Designing a nanobody against an Inovirus Gp2 family protein

The target is an Inovirus Gp2 family protein from Gammaproteobacteria, or possibly one domain of it: MISQVNAMLTYHSKVILIRFDLRLYAYTVDNSVITKFNRILFKWLKRKYGLKRIGFMWCRELEKAKQQHYHYALMLDGHKVRHPHDILIKVKQIWNEQLQGSEFTPKRCYYNLKRDDYNSIARAIWRISYLAKTRGKGYKPSQTKNYGTSRIKPKSG

The starting binder is a nanobody of 118 residues: QVQLQESGGGLVQAGGSLRLSCAASGSISSDDTSGWYRQAPGKEREFVAAILLGGTLLYADSVKGRFTISRDNAKNTVYLQMNSLKPEDTAVYYCAVLRPLRDDKDYWGQGTQVTVSS

Modelled complex:
Amino acid sequence: MISQVNAMLTYHSKVILIRFDLRLYAYTVDNSVITKFNRILFKWLKRKYGLKRIGFMWCRELEKAKQQHYHYALMLDGHKVRHPHDILIKVKQIWNEQLQGSEFTPKRCYYNLKRDDYNSIARAIWRISYLAKTRGKGYKPSQTKNYGTSRIKPKSG
Amino acid sequence: QVQLQESGGGLVQAGGSLRLSCAASGSISSDDTSGWYRQAPGKEREFVAAILLGGTLLYADSVKGRFTISRDNAKNTVYLQMNSLKPEDTAVYYCAVLRPLRDDKDYWGQGTQVTVSS
């Protein structure tokens, strides 16, 4: 998580981080639903905003009712995306209409990160640090992952 | 609900050390983020240090190498060891806890004054 925030900031002096939750009314044994969600969303984002790269992280959680829940953080070029409104509408459209789930937007649903403003970065990391929890709970590579991330490499030189 | 109480502040000369403690009324769990913020007069509250979920430590650049955050879960206490103190470290220091998997609220202590004289 921290590495992907840092990698995005090597390319962009401003990054917008957008937080939302995606809920299914049932459990699935794999993460194909979030992979399909990513494919649809990223195609739309690249077309609408002309994005060169998209940072993301999600973690999967099971509630007591055996409903799966994705905590999602999206990281985009803050010069091209200044407010999450249209993106959150599209997220809801994709998740509700194509994947038959429900979307939830928390009160603090976005953060404007600036490369030269450490407090802006720390505030976002403070709020979203729980997305790293599933990596620390004994994830094993041979099993279905409870998290997913972009793999953006920091800008060279 | 969690109530936080800081202690260990005071007056110290530049180059000196202080250890701040933050006692919690409820259990602090590994699912919680714990940290320290500070606020100097006329400035916005700023981040100092945190123990994130999974145990990752995060420090503001201005305190790296001088400050060390730690946590004792058995005592429900978070510590900030402050070494090589500078006058610009003078502030009210606040303990903070975030419970993202419970109520997603920031809990704050009342603060402890740290004054570093030259």
């Amino acid at each position: 998580m921290i590495s992907q925030v840092n990698a995005m900031l090597t390319y962009h002096s401003k990054v917008i981080l957008i937080r939302f939750d995606l809920r299914l009314y049932a459990y699935t044994v794999d993460n194909s639903v979030i992979t399909k969600f990513n494919r649809i969303l990223f195609k739309w984002l690249k077309r609408k905003y002309g994005l060169k790269r998209i940072g993301f992280m999600w973690c999967r959680e099971l509630e007591k009712a055996k409903q799966q829940h994705y905590h999602y953080a999206l990281m985009l070029d803050g010069h091209k995306v200044r407010h999450p409104h249209d993106i959150l509408i599209k997220v809801k459209q994709i998740w509700n209409e194509q994947l038959q789930g429900s979307e939830f937007t928390p009160k603090r649903c976005y953060y404007n990160l600036k490369r030269d403003d450490y407090n802006s970065i720390a505030r976002a990391i403070w709020r979203i640090s729980y997305l790293a929890k599933t990596r620390g709970k004994g994830y094993k590579p041979s099993q279905t992952k409870n998290y997913g991330t972009s793999r953006i490499k920091p800008k060279s030189g | 609900q969690v109530q936080l109480q800081e202690s260990g502040g005071g007056l110290v000369q530049a180059g000196g050390s202080l250890r701040l403690s933050c006692a919690a009324s409820g259990s602090i769990s590994s699912d919680d983020t714990s940290g320290w913020y500070r606020q100097a007069p006329g400035k916005e509250r700023e981040f100092v240090a945190a123990i994130l979920l999974g145990g990752t430590l995060l420090y503001a650049d201005s305190v790296k190498g001088r400050f060390t955050i730690s946590r004792d879960n058995a005592k429900n206490t978070v510590y900030l060891q402050m070494n090589s103190l500078k006058p610009e470290d003078t502030a009210v220091y606040y303990c903070a806890v975030l419970r993202p998997l419970r109520d997603d609220k920031d809990y704050w202590g009342q603060g402890t004054q740290v004054t570093v004289s030259s």

The site centres on a helical stretch of the target from Y118 to Y130. The binder's T33, Y37, A50, A96 and L98 gather around target W126, while its F47, Y59 and A60 meet target Y118. Salt bridges join binder D31 to target K133, and binder D104 and D106 to target R127. Numbering is sequential along each chain and follows no antibody scheme.

All structures and binding outcomes here are computed, and none is measured. Each candidate is built on the running best, initially the starting nanobody, and compared with it.

1. What does P100F mean for binding to the target? Predicted binding is reduced. The binder's P100, in CDR3, rests against target Y130, and with phenylalanine there the nanobody has no reliable placement. Proline restricts the backbone, so the loop may depend on that shape more than it could profit from an aromatic ring.

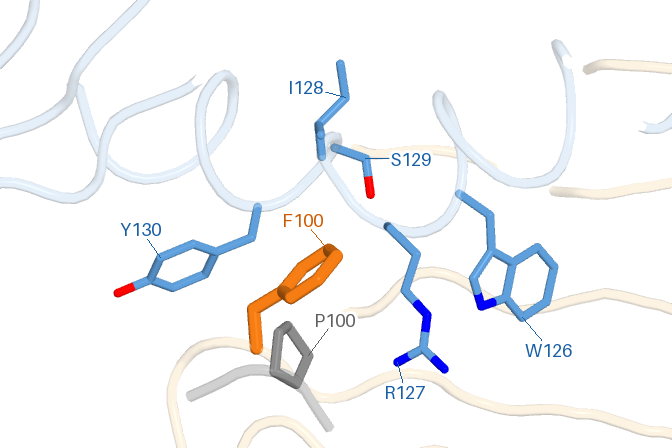
P100F is shown near target W126, R127 and Y130, with the old side chain gray, the new one orange and target residues blue. Dashes in these pictures mark polar contacts in a single prediction; only those that persist from model to model count as bonds in the text.

2. Where does P100L stand relative to the running best? Behind it in predicted binding. Leucine is smaller than phenylalanine and still hydrophobic, yet the bound arrangement is again uncertain. Both results suggest that proline's compact ring or backbone constraint suits the space beside target Y130.

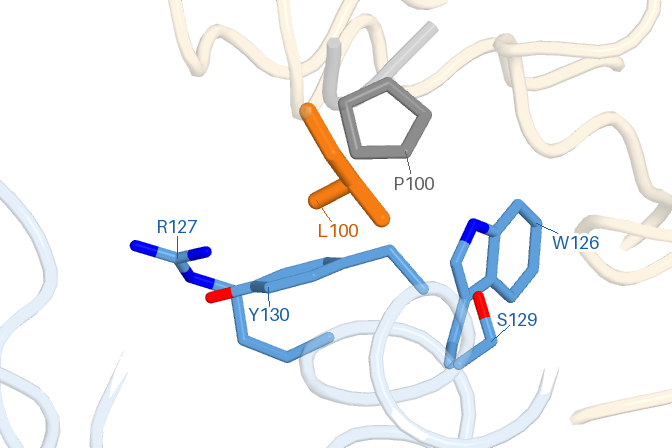
P100L is shown with target W126, R127, S129 and Y130.

3. Good or bad for binding: L98I+L101I? Bad, by prediction. In the binder's CDR3, L98 lies against target W126 and R127, while L101 only grazes target E61 and Y130. Isoleucine branches closer to the backbone, which could distort the loop. No dependable complex emerges, and this pair alone cannot tell us which substitution is responsible.

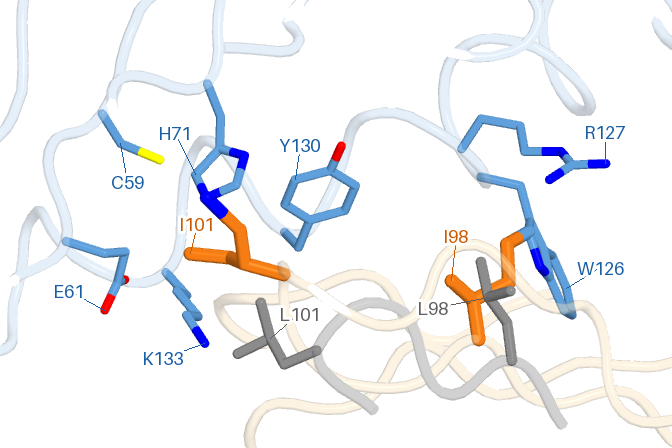
L98I+L101I is shown with target E61, H71, W126, R127 and Y130.

4. Is L101I alone an improvement over the running best? No, it is a predicted step backward. The faint contacts of binder L101 with target E61 and Y130 do little to explain this, and the candidate gives no trustworthy geometry to inspect. An effect on loop shape is possible.

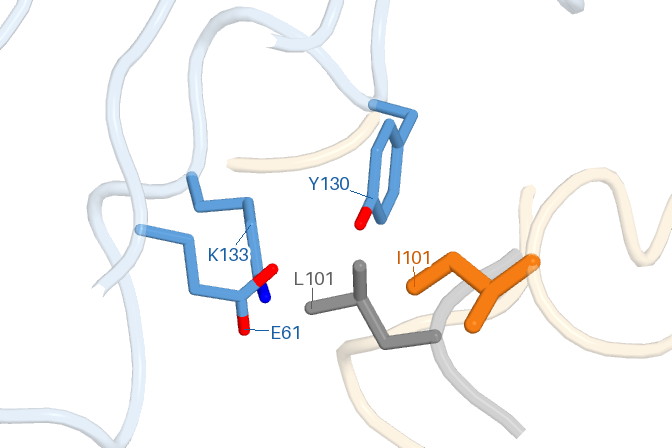
L101I is shown with target E61, Y130 and K133.

5. Is binding preserved with L52S? No, it is expected to weaken. The binder's L52, in CDR2, sits against target I125 and S129. Serine is short and polar, so it probably gives up that hydrophobic cover, although its own contacts cannot be assigned with confidence.

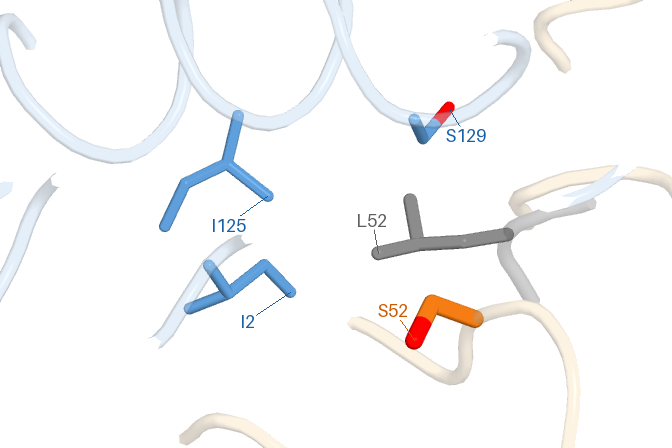
L52S is shown with target I2, I125 and S129.

6. So if we introduce L98K, does binding go down? Yes, computed binding drops, and the nanobody finds no convincing position. Lysine would replace leucine's packing against target W126 and R127 with a flexible, positively charged chain. Repulsion from that arginine is a plausible cost.

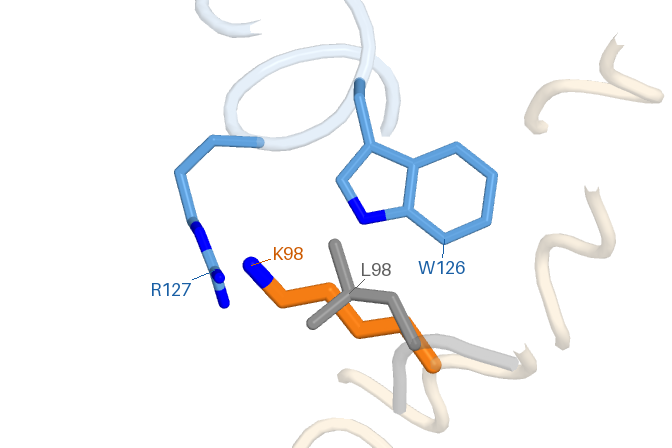
L98K is laid onto the earlier design's pose beside target W126 and R127.

7. How would you sum up the effect of D106Q? Weaker predicted binding. The binder's D106, in CDR3, forms salt bridges with target R108 and R127 and a hydrogen bond to target W126. Glutamine can make hydrogen bonds but is neutral. Its placement is unresolved, so the importance of the negative charge remains an inference.

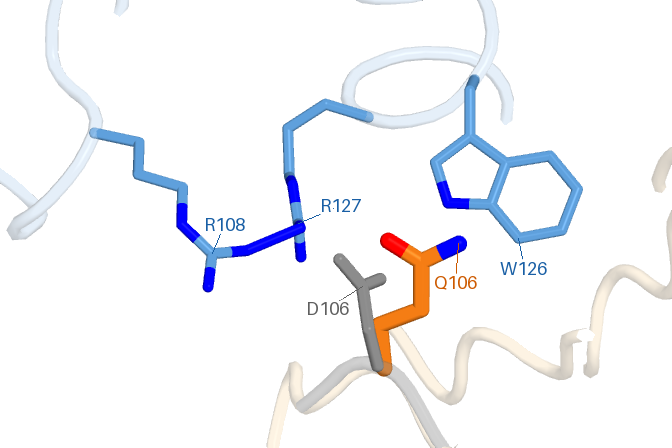
D106Q is laid onto the earlier design's pose beside target R108, W126 and R127.

8. Where does T56G+L98S fall against the running best? Behind it, according to the prediction, and without a well-defined complex. Binder T56, in CDR2, only brushes target I2, whereas binder L98 covers part of target W126 and R127. Serine may leave those exposed and glycine may loosen CDR2, but we cannot separate the two effects.

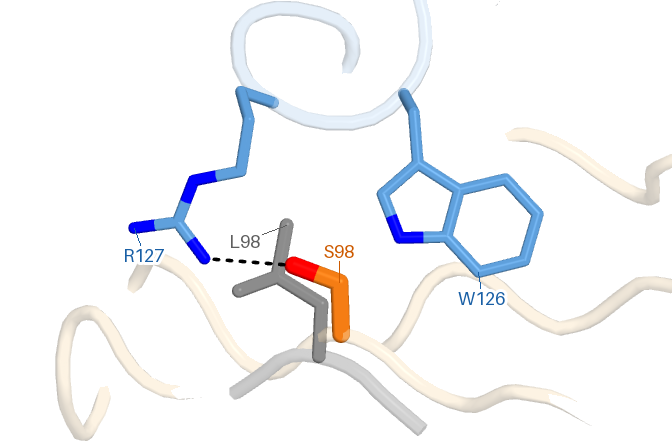
The L98S substitution is shown with target W126 and R127.

9. Is L98V+D104Q good or bad for binding? The prediction is that it is bad. Valine shortens the binder side chain facing target W126 and R127, and glutamine removes the charge that binder D104 pairs with that same arginine. Either could matter, and the modelled arrangement is too uncertain to decide.

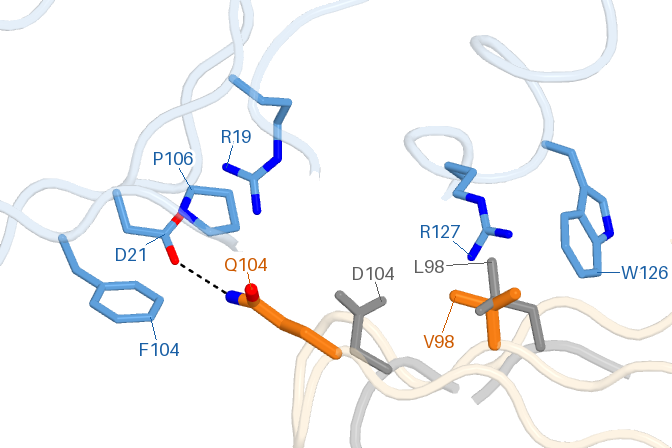
L98V+D104Q is shown with target residues including P106, W126 and R127.

10. Does L52E improve on the running best? No, predicted binding takes a step back, and how the nanobody would sit is unclear. Glutamate brings a charge to where leucine meets target I125 and S129. Since serine also loses here, a preference for nonpolar surface fits both results. The starting nanobody remains the running best.

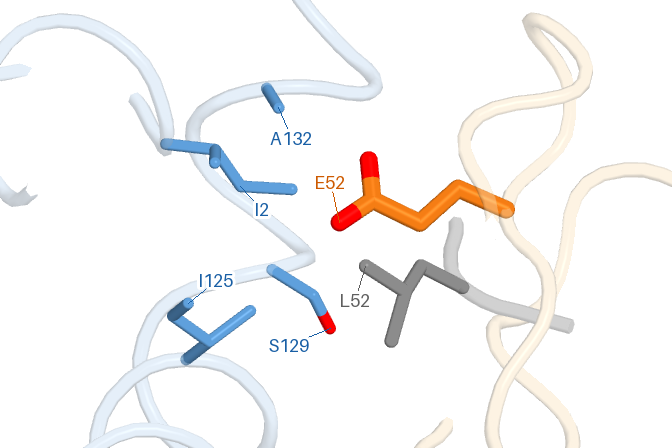
L52E is shown with target I2, I125, S129 and A132.

11. Is binding preserved with L98Y? It is predicted to be preserved and improved, and this candidate becomes the running best. Tyrosine contacts the same target residues as leucine, W126 and R127, but its broad aromatic ring may better match the flat faces of tryptophan and arginine. The gain comes even though binder D104 loses its salt bridge and backbone hydrogen bond to target R127, which suggests that those links are dispensable here.

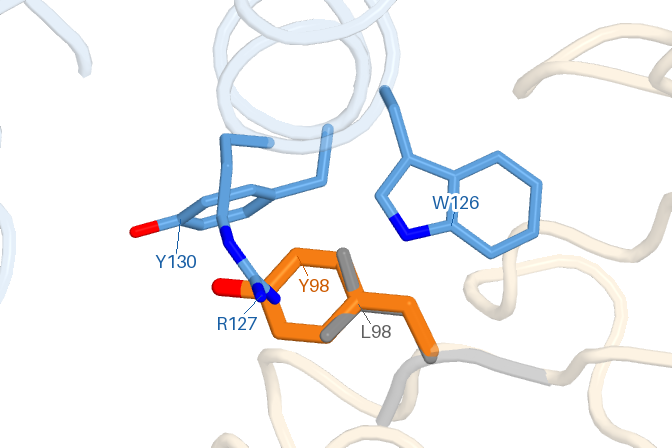
L98Y is shown with target W126, R127 and Y130.

12. If we now introduce D31R, does binding go down? No, computed binding goes up. In the running best, D31 of CDR1 no longer has a stable partner on the target. The longer, positive arginine forms a salt bridge with target E61 and a hydrogen bond to the backbone of target Y130. Binder L53 also gains a backbone hydrogen bond to target S129. These links probably account for the improvement, and D31R is carried forward with L98Y.

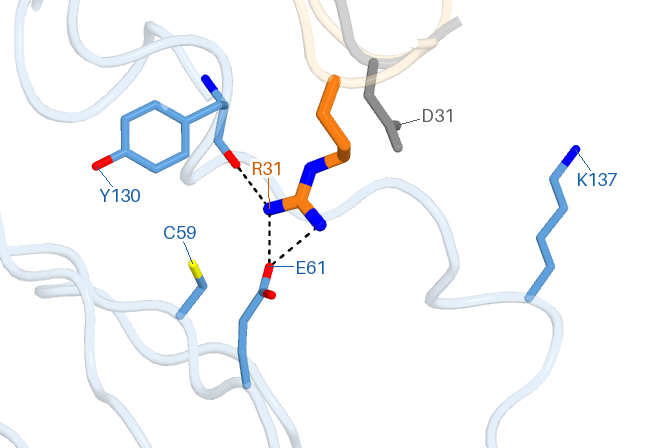
D31R is shown with target C59, E61, Y130 and K137.

13. What is the consequence of T33P+P100F for binding? A large predicted reduction. In the running best, binder T33 of CDR1 lies against target W126 and binder P100 against target Y130, but the candidate has no credible bound structure. P100F is a suspect because it also loses on its own, though this pair does not isolate it. Neither substitution is kept from this candidate.

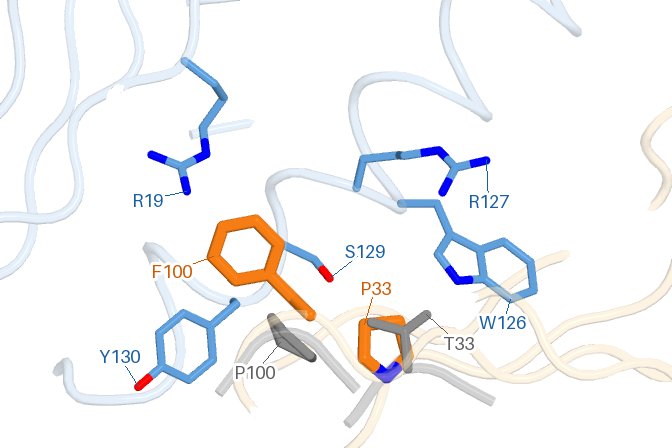
T33P+P100F is shown with target W126, R127, S129 and Y130.

14. Where does T33P+L53P stand relative to the running best? Ahead in predicted binding, so both substitutions are carried forward. Binder P33 keeps threonine's contact with target W126. In CDR2, L53 has a backbone hydrogen bond to target S129 and touches target Y130 and A132, whereas P53 nestles against target S129 and Y130. Binder L52 also loses its contact with target I125. The contacts offer no clear reason for a gain. The prolines may hold the loops in a suitable shape, but neither can be credited alone.

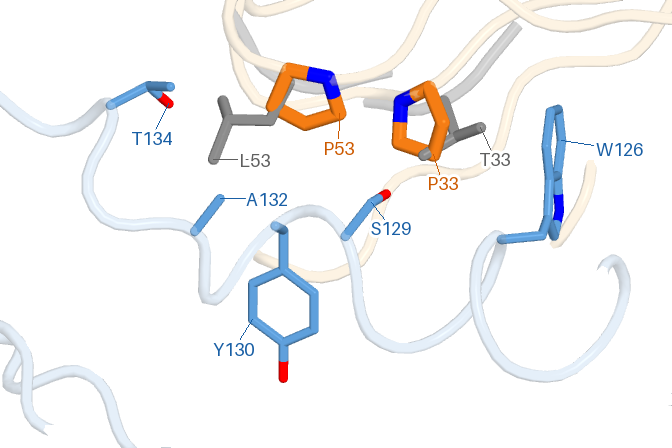
T33P+L53P is shown with target W126, S129, Y130 and A132.

15. Good or bad for binding: P33T+Y98L? Very bad, by prediction, and the running best stands. The binder's restored T33 touches target W126 and S129 and forms a hydrogen bond to the serine, while its restored L98 still meets target W126 and R127. Binder P53 gains contact with target K133, but binder R31 loses its hydrogen bond to the backbone of target Y130. Added contacts evidently need not mean a better design. Losing the aromatic ring, the proline's constraint or that hydrogen bond could each contribute.

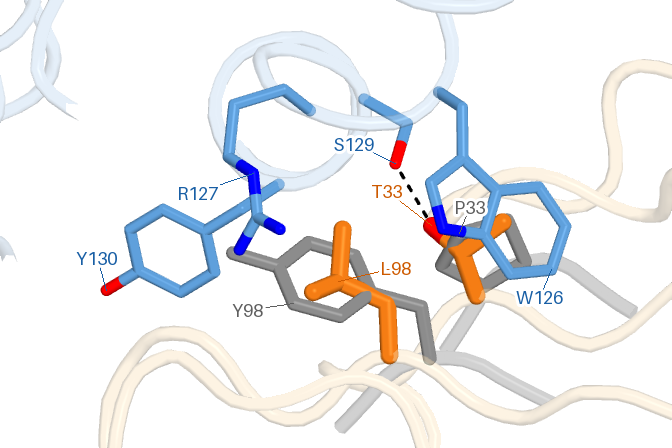
P33T+Y98L is shown with target W126, R127, S129 and Y130.

16. Is Y98N an improvement over the running best? No, it is a large step backward in predicted binding, with no reliable fit to the target. Small, polar asparagine probably cannot replace the surface that tyrosine presents to target W126 and R127. This agrees with the other candidates at binder position 98, where only the aromatic replacement comes out ahead.

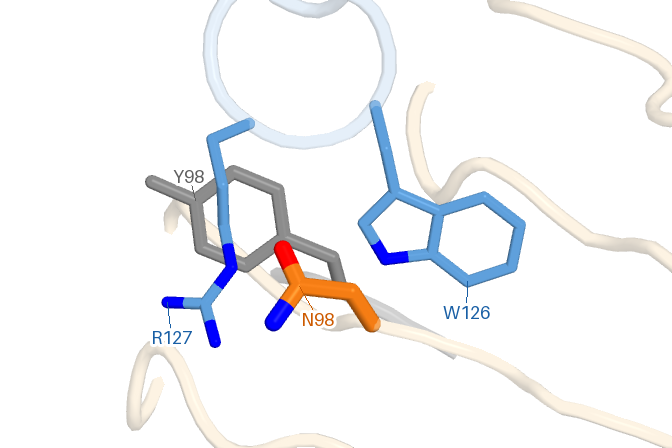
Y98N is shown with target W126 and R127.

The best design overall is candidate 14, which carries D31R+T33P+L53P+L98Y. It is predicted to bind far better than the starting nanobody, and its interface is modelled with confidence.

Its sequence is: QVQLQESGGGLVQAGGSLRLSCAASGSISSRDPSGWYRQAPGKEREFVAAILPGGTLLYADSVKGRFTISRDNAKNTVYLQMNSLKPEDTAVYYCAVYRPLRDDKDYWGQGTQVTVSS

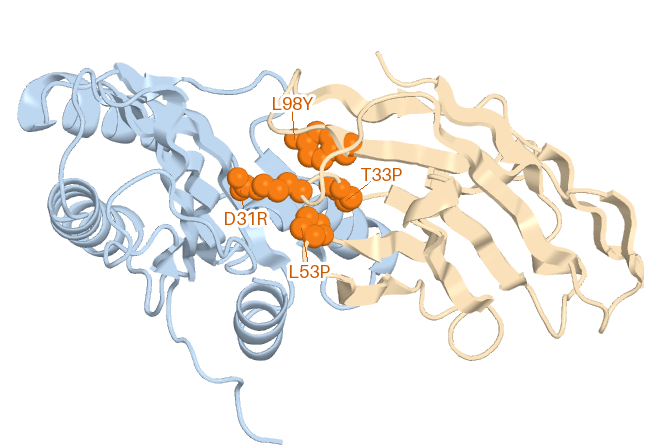
The whole final complex is shown with the target pale blue, the binder pale orange and the side chains that differ from the start as orange spheres.

What, then, does this target want from a binder? The predictions favor close packing around target W126, supplied by binder P33, Y37, A50, A96 and Y98, with the tyrosine at 98 also lying against target R127. They favor an acidic side chain at binder 106 to pair with that arginine, and an arginine at binder 31 to reach target E61. Along target S129 and Y130, they favor binder leucines at 52 and 101, proline at 100 and, in combination with P33, proline at 53. Binder F47, Y59 and A60 meet target Y118, and binder L58 meets target I125, though no candidate tests these positions.

The predictions argue against small, polar or positively charged replacements for the binder's aromatic ring at 98, polar or acidic residues at 52, and loss of the charge at 106. They also disfavor bulkier hydrophobic residues at 100 and even the modest change from leucine to isoleucine at 101.